Sequence edits in a minibinder against a Streptomyces peptidase inhibitor family I36 protein

Target, a Streptomyces family I36 protein or possibly one domain of it: ALVAAALGLVMLQDAPSAEAAQGYERCPIGHACFFSERDGQGEMCGWYDDEEDWQKGIIVCDWGRDSAPRSAVNNGYQGDPLDDVQYYRGAAYEEPLGCLQSNEARNLSPVAVRSLKWLPDC

Starting binder, 69 residues: QKPDRTILFYSPKTGELVGSLVTVNGRPTVTLTDIDEEDLEAILEGEPLTDEEKEMVRHIYRRMLALQQ

Co-folded model of the target and the binder:
């Protein structure tokens, strides 16, 4: 009788995994990072500087050829005068999609991204 | 909140305060005024900065210069 009550209480303890909290922390300081899954999960690509073309630049985002990013974080340097990140559907900063403010992390609409640029303000 | 680390940057020519690096909870913030590159490099070599902190300051400086064009 006592054992049955104890088992019932244990079954009410359901919490999210610690892995869900760690996704964005993978983005190195000074970088803006995009993730193939929500909440900073999945594969990551990160940029320290402007990227004119995710598919042909100095840093190529391999998974971004076939998949839209689903989340992003701006871990740019505090005090950088270019501390906001605008991202674009087209290469060469064409067709703005959105902009991440300093320290912002959020889930994104699943639209392909092709370039990004550091700006003073969104 | 009390900073973990504060380094103030002074002009080697004038002795005026020209910037800082302040870390709170492990996250550094850099402030710079308009100084020339020679003075910046002298400051970076004379201050107890890690290589990572020096790169951060240089990166921010390059972006300050880019905005002037």
């Amino acid at each position: 009788a006592l054992v049955a009550a104890a088992l019932g209480l244990v079954m009410l303890q359901d919490a999210p995994s610690a892995e869900a909290a760690q996704g964005y922390e993978r983005c190195p300081i000074g970088h803006a990072c995009f993730f193939s899954e929500r909440d900073g999960q999945g594969e990551m690509c990160g940029w320290y500087d402007d990227e004119e073309d995710w598919q042909k630049g100095i840093i190529v985002c391999d998974w971004g050829r076939d998949s839209a990013p689903r989340s992003a974080v701006n871990n740019g340097y505090q005090g950088d005068p270019l501390d906001d990140v605008q991202y674009y559907r087209g290469a060469a900063y064409e067709e703005p999609l959105g902009c991440l403010q300093s320290n912002e992390a959020r889930n994104l609409s699943p639209v392909a991204v092709r370039s990004l640029k550091w700006l003073p303000d969104c | 909140q009390k900073p973990d680390r504060t380094i103030l940057f002074y002009s080697p020519k004038t002795g005026e305060l020209v910037g800082s690096l302040v870390t709170v909870n492990g996250r550094p913030t850099v402030t710079l005024t308009d100084i020339d590159e020679e003075d910046l490099e002298a400051i970076l070599e004379g201050e107890p900065l890690t290589d990572e902190e020096k790169e951060m300051v240089r990166h921010i400086y390059r972006r300050m210069l880019a905005l002037q064009q």

The site consisted mostly of target loops, chiefly Gly76 to Leu82 along with Ile29, Tyr48 and Asp49, plus the strand residues Asn75 and Asn103. The binder faced it with strand 3 and helix 2. However plausible they look, all structures and binding effects here were computed, not measured. Each variant was compared with the parent sequence, meaning the best design up to that point.

1. In simulations, the Arg27Asn, Glu55Pro, Leu67Met variant was predicted to bind far less favorably than the parent sequence. Arg27, on binder strand 3, had hydrogen-bonded to target Asn75, Asn103 and the Gly76 backbone, while Glu55 on helix 2 bonded to target Tyr48. No reliable complex emerged. Asparagine's shorter reach or proline's disruption of the helix could have been responsible.

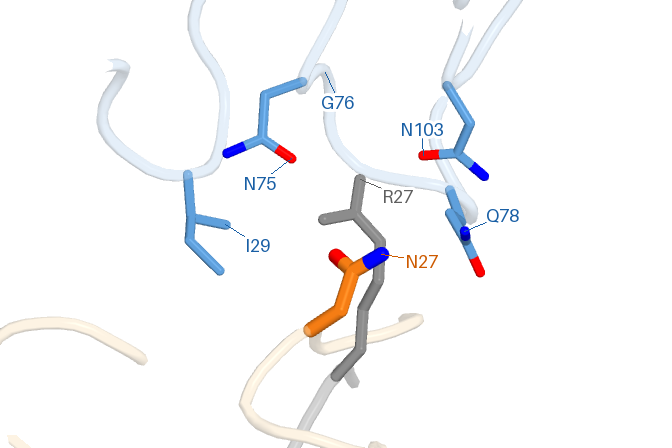
Arg27Asn near target Asn75, Gly76 and Asn103, with the old side chain gray, the new one orange and target residues blue. The close-ups each come from a single predicted structure, whose polar contacts are dashed; the text counts only contacts that most of the models share.

2. Arg27His, Pro28Ala and Glu52Met together were predicted to strongly disfavor binding. Binder Pro28 on strand 3 had rested against target Ile29, which Glu52 on helix 2 only grazed. The new placement was uncertain, but histidine probably could not span arginine's hydrogen-bond partners.

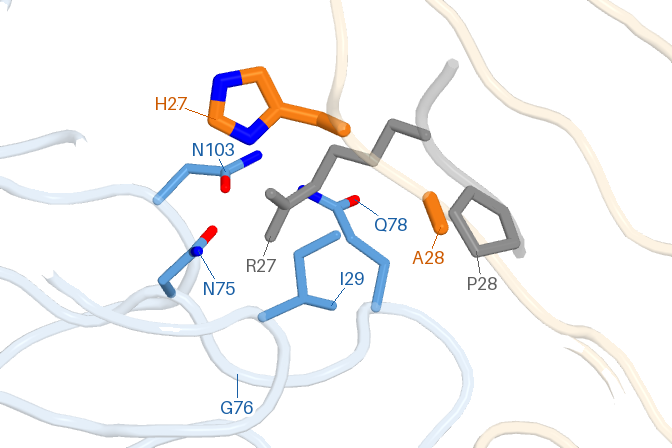
Arg27His and Pro28Ala beside target Ile29, Asn75 and Asn103.

3. With Arg63Met, the binder was expected to bind much less avidly. On helix 2, Arg63 had formed salt bridges with target Asp49 and Asp80 and hydrogen bonds to the Tyr48 and Leu82 backbones. The variant found no dependable pose, suggesting that a greasy chain could not replace a hydrogen-bond donor beside these acids.

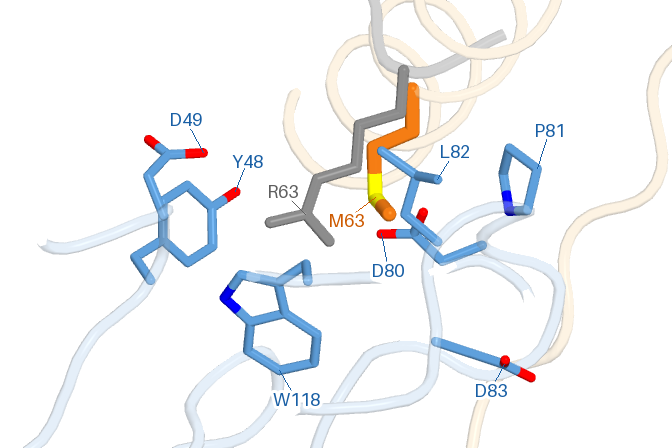
Arg63Met, overlaid on the parent pose, near target Asp49 and Asp80.

4. The His59Leu, Ile60Arg, Leu67Glu variant was computed to bind far less favorably. Along binder helix 2, His59 had lain against target Tyr48 and Tyr77, Ile60 against Tyr77, Gly79 and Asp80, and Leu67 against Pro81 and Leu82. The docking became unreliable, perhaps because charges replaced nonpolar contacts.

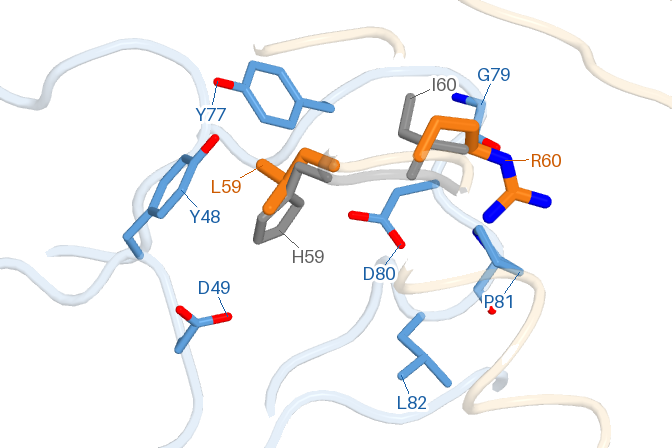
His59Leu and Ile60Arg, overlaid on the parent pose, near target Tyr48, Tyr77 and Asp80.

5. Met56Tyr, Ile60Glu and Arg63Asp, all on helix 2, strongly disfavored predicted binding. Binder Met56 had leaned on target Tyr77. No convincing complex formed, and repulsion was a plausible cause, since the new acids replaced residues that had touched target Asp80.

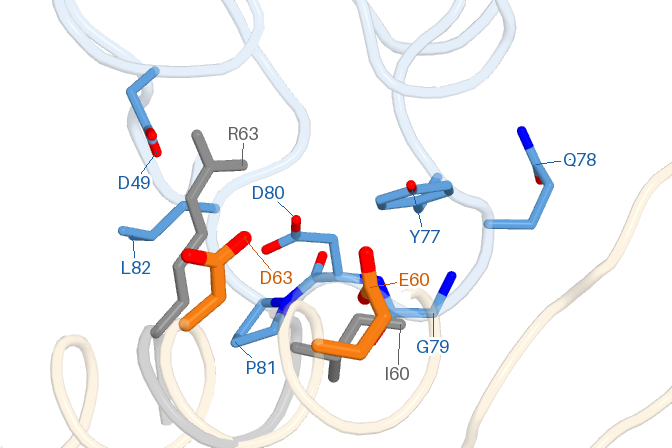
Arg63Asp and Ile60Glu, overlaid on the parent pose, near target Asp49 and Asp80.

6. With Arg27Asp, Thr29Ile and Leu67Phe, predicted avidity for the target fell sharply. Binder Arg27 and Thr29 had both contacted target Gln78, and the new interface could not be placed with confidence. The strand lost hydrogen-bond donors while the helix gained bulk by target Pro81, and either might have hurt.

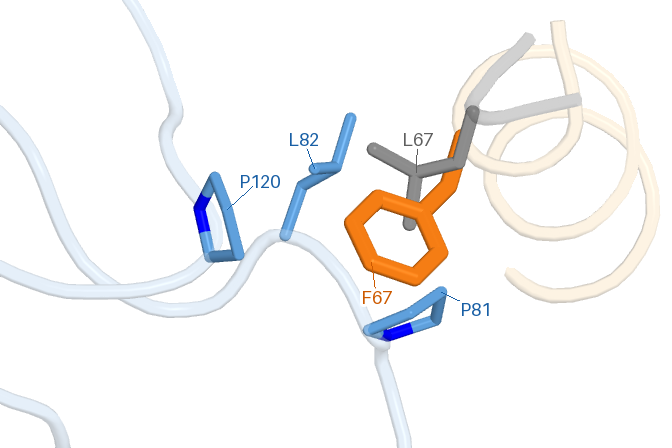
Leu67Phe beside target Pro81, Leu82 and Pro120.

7. In simulations, the Pro28Glu, Thr29Tyr, Glu55Phe variant was predicted to bind less favorably than the parent sequence. These binder positions had met target Ile29, Gln78 and Tyr48, respectively. Phenylalanine could not keep the hydrogen bond to Tyr48, but with the pose unresolved, no single edit could be blamed.

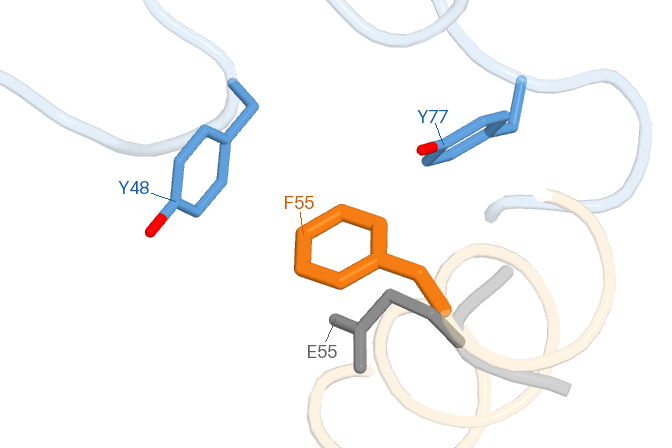
Glu55Phe beside target Tyr48 and Tyr77.

8. Arg27Tyr, His59Ser and Ile60Tyr were computed to weaken binding greatly. No trustworthy arrangement replaced the old contacts. Serine may have left a gap by target Tyr48 and Tyr77, while the new tyrosines may have fitted poorly against the target's Gly76 to Asp80 stretch.

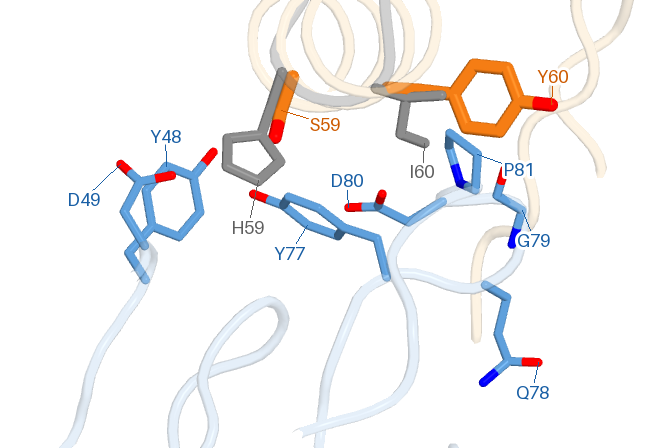
Ile60Tyr and His59Ser, overlaid on the parent pose, near target Tyr48, Tyr77 and Asp80.

9. With Leu8Pro, the binder was expected to bind about as before. Neither residue at this strand 1 position made steady target contact. Proline often disturbs strands, but it seemed tolerated here. The parent sequence stayed unchanged.

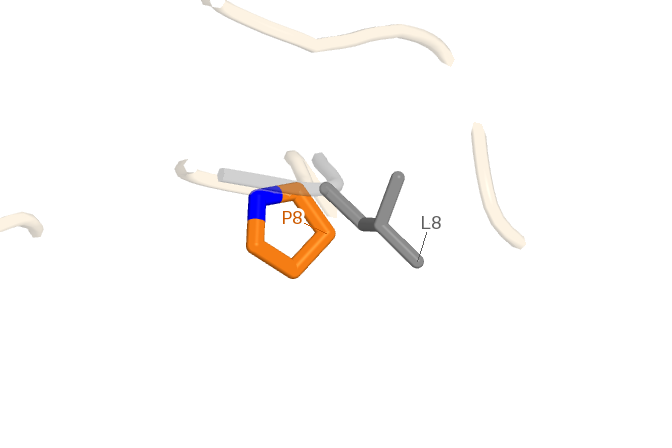
Leu8Pro, with no target residue close enough to draw.

10. The Met56Phe variant was predicted to bind far less favorably. Methionine on binder helix 2 had nestled against target Tyr77, whereas phenylalanine gave no credible pose. Both are hydrophobic, so shape probably mattered, with a flexible chain fitting where a rigid ring could not.

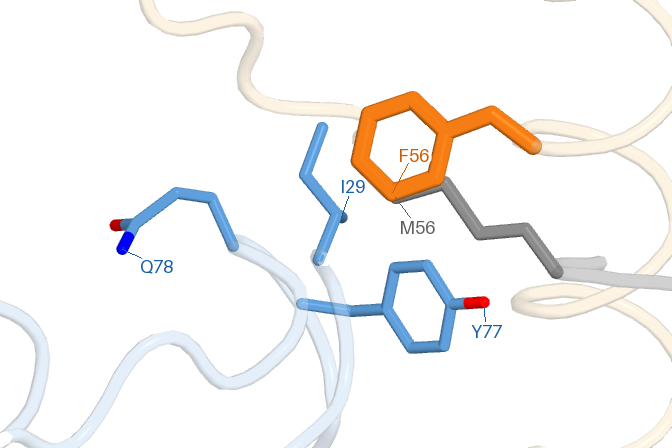
Met56Phe near target Ile29, Tyr77 and Gln78.

11. Arg63His, on helix 2, was predicted to strongly favor binding. Histidine hydrogen-bonded to target Asp80 and kept contact with Pro81 and Leu82, but gave up arginine's salt bridges, backbone bonds and contact with Trp118. Binder Glu55 also settled against target Tyr48. Given the methionine result, a compact donor may have suited this spot, though the contacts did not fully explain the gain. This became the parent sequence.

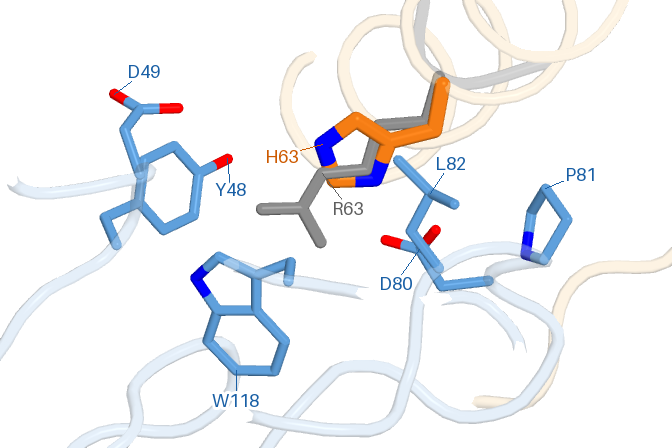
Arg63His beside target Asp80, Pro81 and Leu82.

12. With Leu8Pro, Glu55Lys and Ala66Glu, the binder was expected to bind more avidly. On helix 2, Lys55 lost glutamate's hydrogen bond but still lay against target Tyr48, and Glu66 newly brushed target Leu82. Pro8 stayed clear of the target. Lysine may have suited the acidic surroundings, although its effect was not isolated. All three edits were carried forward.

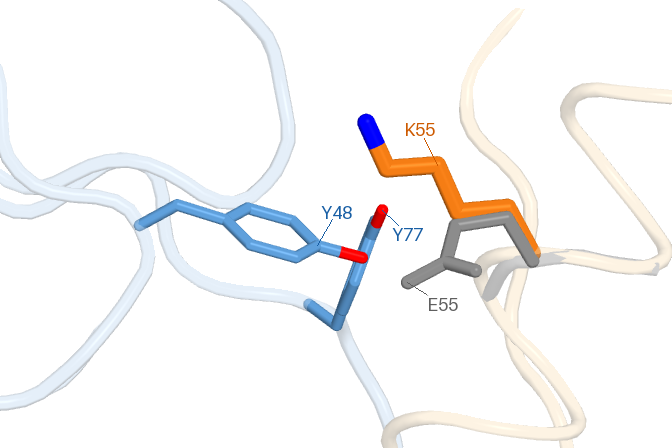
Glu55Lys beside target Tyr48 and Tyr77.

13. In simulations, the Met56Trp, Ile60Ala, Leu67Ala variant was predicted to bind far less favorably than the parent sequence. The original helix 2 residues had covered target Tyr77, Pro81 and Leu82, and the variant had no well-defined pose. Tryptophan may have crowded Tyr77 while the alanines removed hydrophobic contact.

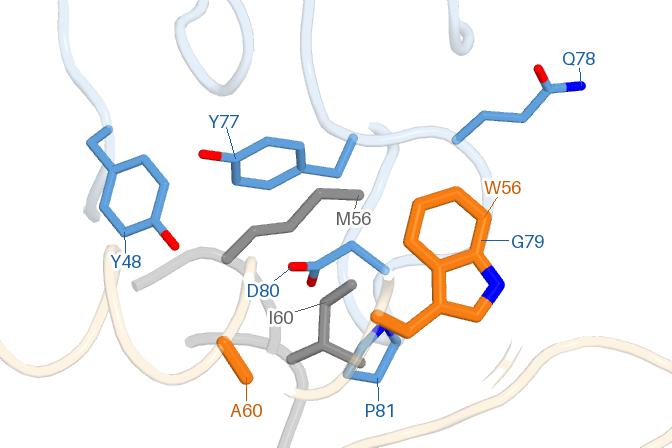
Ile60Ala and Met56Trp near target Tyr77, Gly79 and Asp80.

14. Val30Tyr, Met56Lys and Glu66Asp strongly disfavored computed binding. Binder Val30 on strand 3 had shared a backbone hydrogen bond with target Gln78, while Glu66 had only skimmed Leu82. The complex became uncertain. Tyrosine's bulk might have disturbed the backbone pairing, or lysine's charge might have been a poor substitute for methionine against Tyr77.

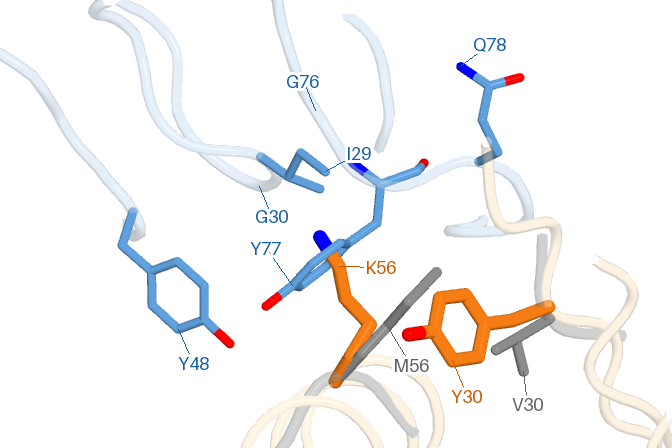
Met56Lys and Val30Tyr, overlaid on the parent pose, near target Tyr77 and Gln78.

15. With Leu17Gln, predicted binding stayed about the same. This binder loop position had no lasting target contact before or after, which probably made its polarity unimportant. The edit was not kept.

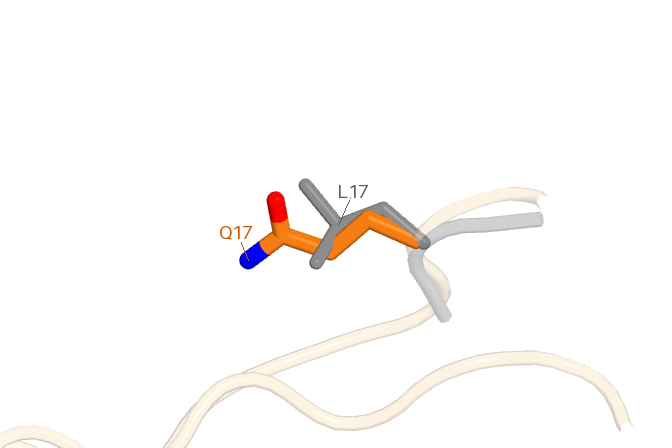
Leu17Gln, with no target residue within drawing range.

16. The Arg27Gln, Thr29Asn, His59Trp variant was computed to bind far less favorably, with no reliable placement. The binder's strand stayed polar, but glutamine may have fallen short of target Asn75 and Asn103. On helix 2, tryptophan may have been too large for histidine's place against target Tyr48 and Tyr77.

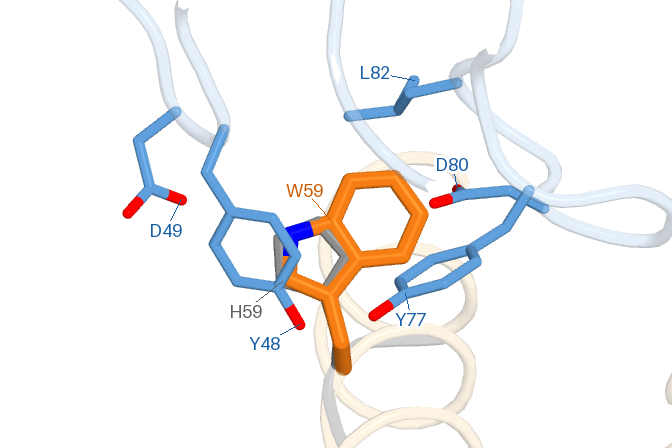
His59Trp, overlaid on the parent pose, near target Tyr48 and Tyr77.

17. Thr23Val, Asp34Leu and Ala42Ser together were predicted to favor binding. They lay in binder strand 2, a loop and helix 1, respectively, and none touched the target steadily before or after. Contacts therefore did not explain the gain, though an effect on the binder's own fold was possible. This became the parent sequence.

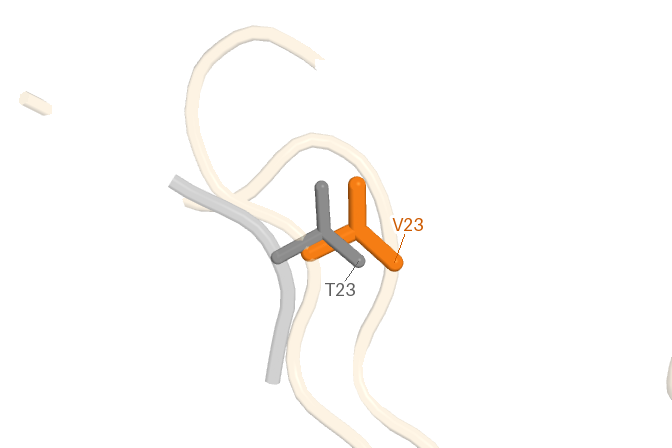
Thr23Val, with no target residue near enough to show.

18. With Ile7Val, the binder was expected to bind much as before. The edit trimmed a methylene from a strand 1 side chain, and neither form made sustained target contact. It was not carried forward.

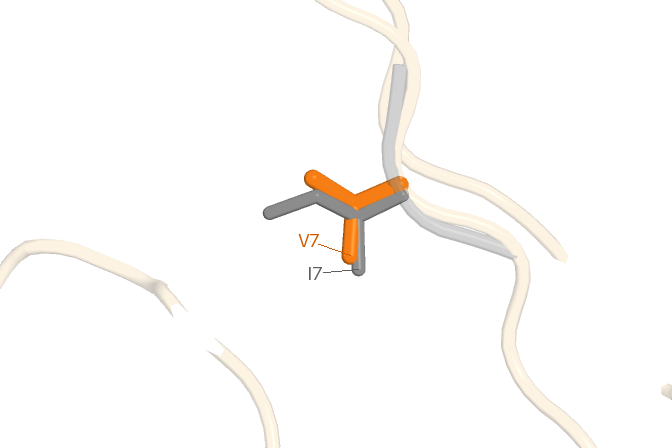
Ile7Val, with no target residue close enough to appear.

The best design overall was variant 17, which carried Leu8Pro, Thr23Val, Asp34Leu, Ala42Ser, Glu55Lys, Arg63His and Ala66Glu. It had a confidently modelled interface and was predicted to bind far better than the starting binder.

Final sequence: QKPDRTIPFYSPKTGELVGSLVVVNGRPTVTLTLIDEEDLESILEGEPLTDEEKKMVRHIYRHMLELQQ

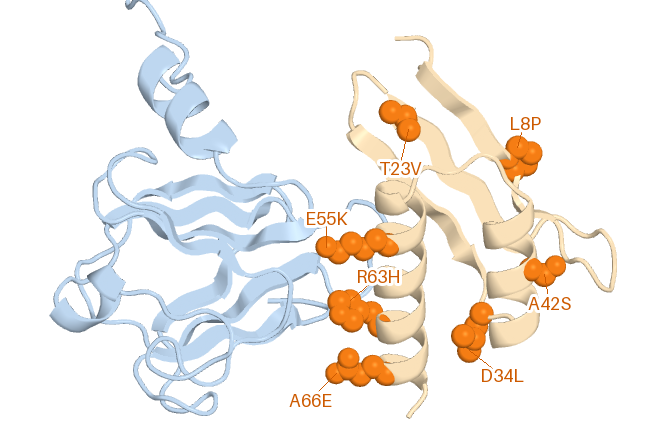
The final complex, with the target pale blue, the binder pale orange and side chains that differ from the start as orange spheres.

For this target, the predictions favored a polar strand beside a largely hydrophobic helix face. On the binder's strand, Arg27 supplied a long donor reaching target Asn75 and the Gly76 backbone, while Thr29 and the Val30 backbone each hydrogen-bonded to target Gln78 in the final model. On the helix, Lys55, flexible Met56 and the His59 ring covered target Tyr48 and Tyr77. Aliphatic Ile60 lay against Tyr77 and Asp80, and Met64 and Leu67 covered the Pro81 and Leu82 patch. Position 63 favored a donor for target Asp80, with histidine ahead of arginine.

The clearest things to avoid, each predicted from a single edit, were phenylalanine at binder position 56 and methionine at 63. Replacing Arg27, His59, Ile60 or Leu67, or adding acids facing target Asp80, also went with much weaker predicted binding, but only in combined edits, so those cautions were less certain.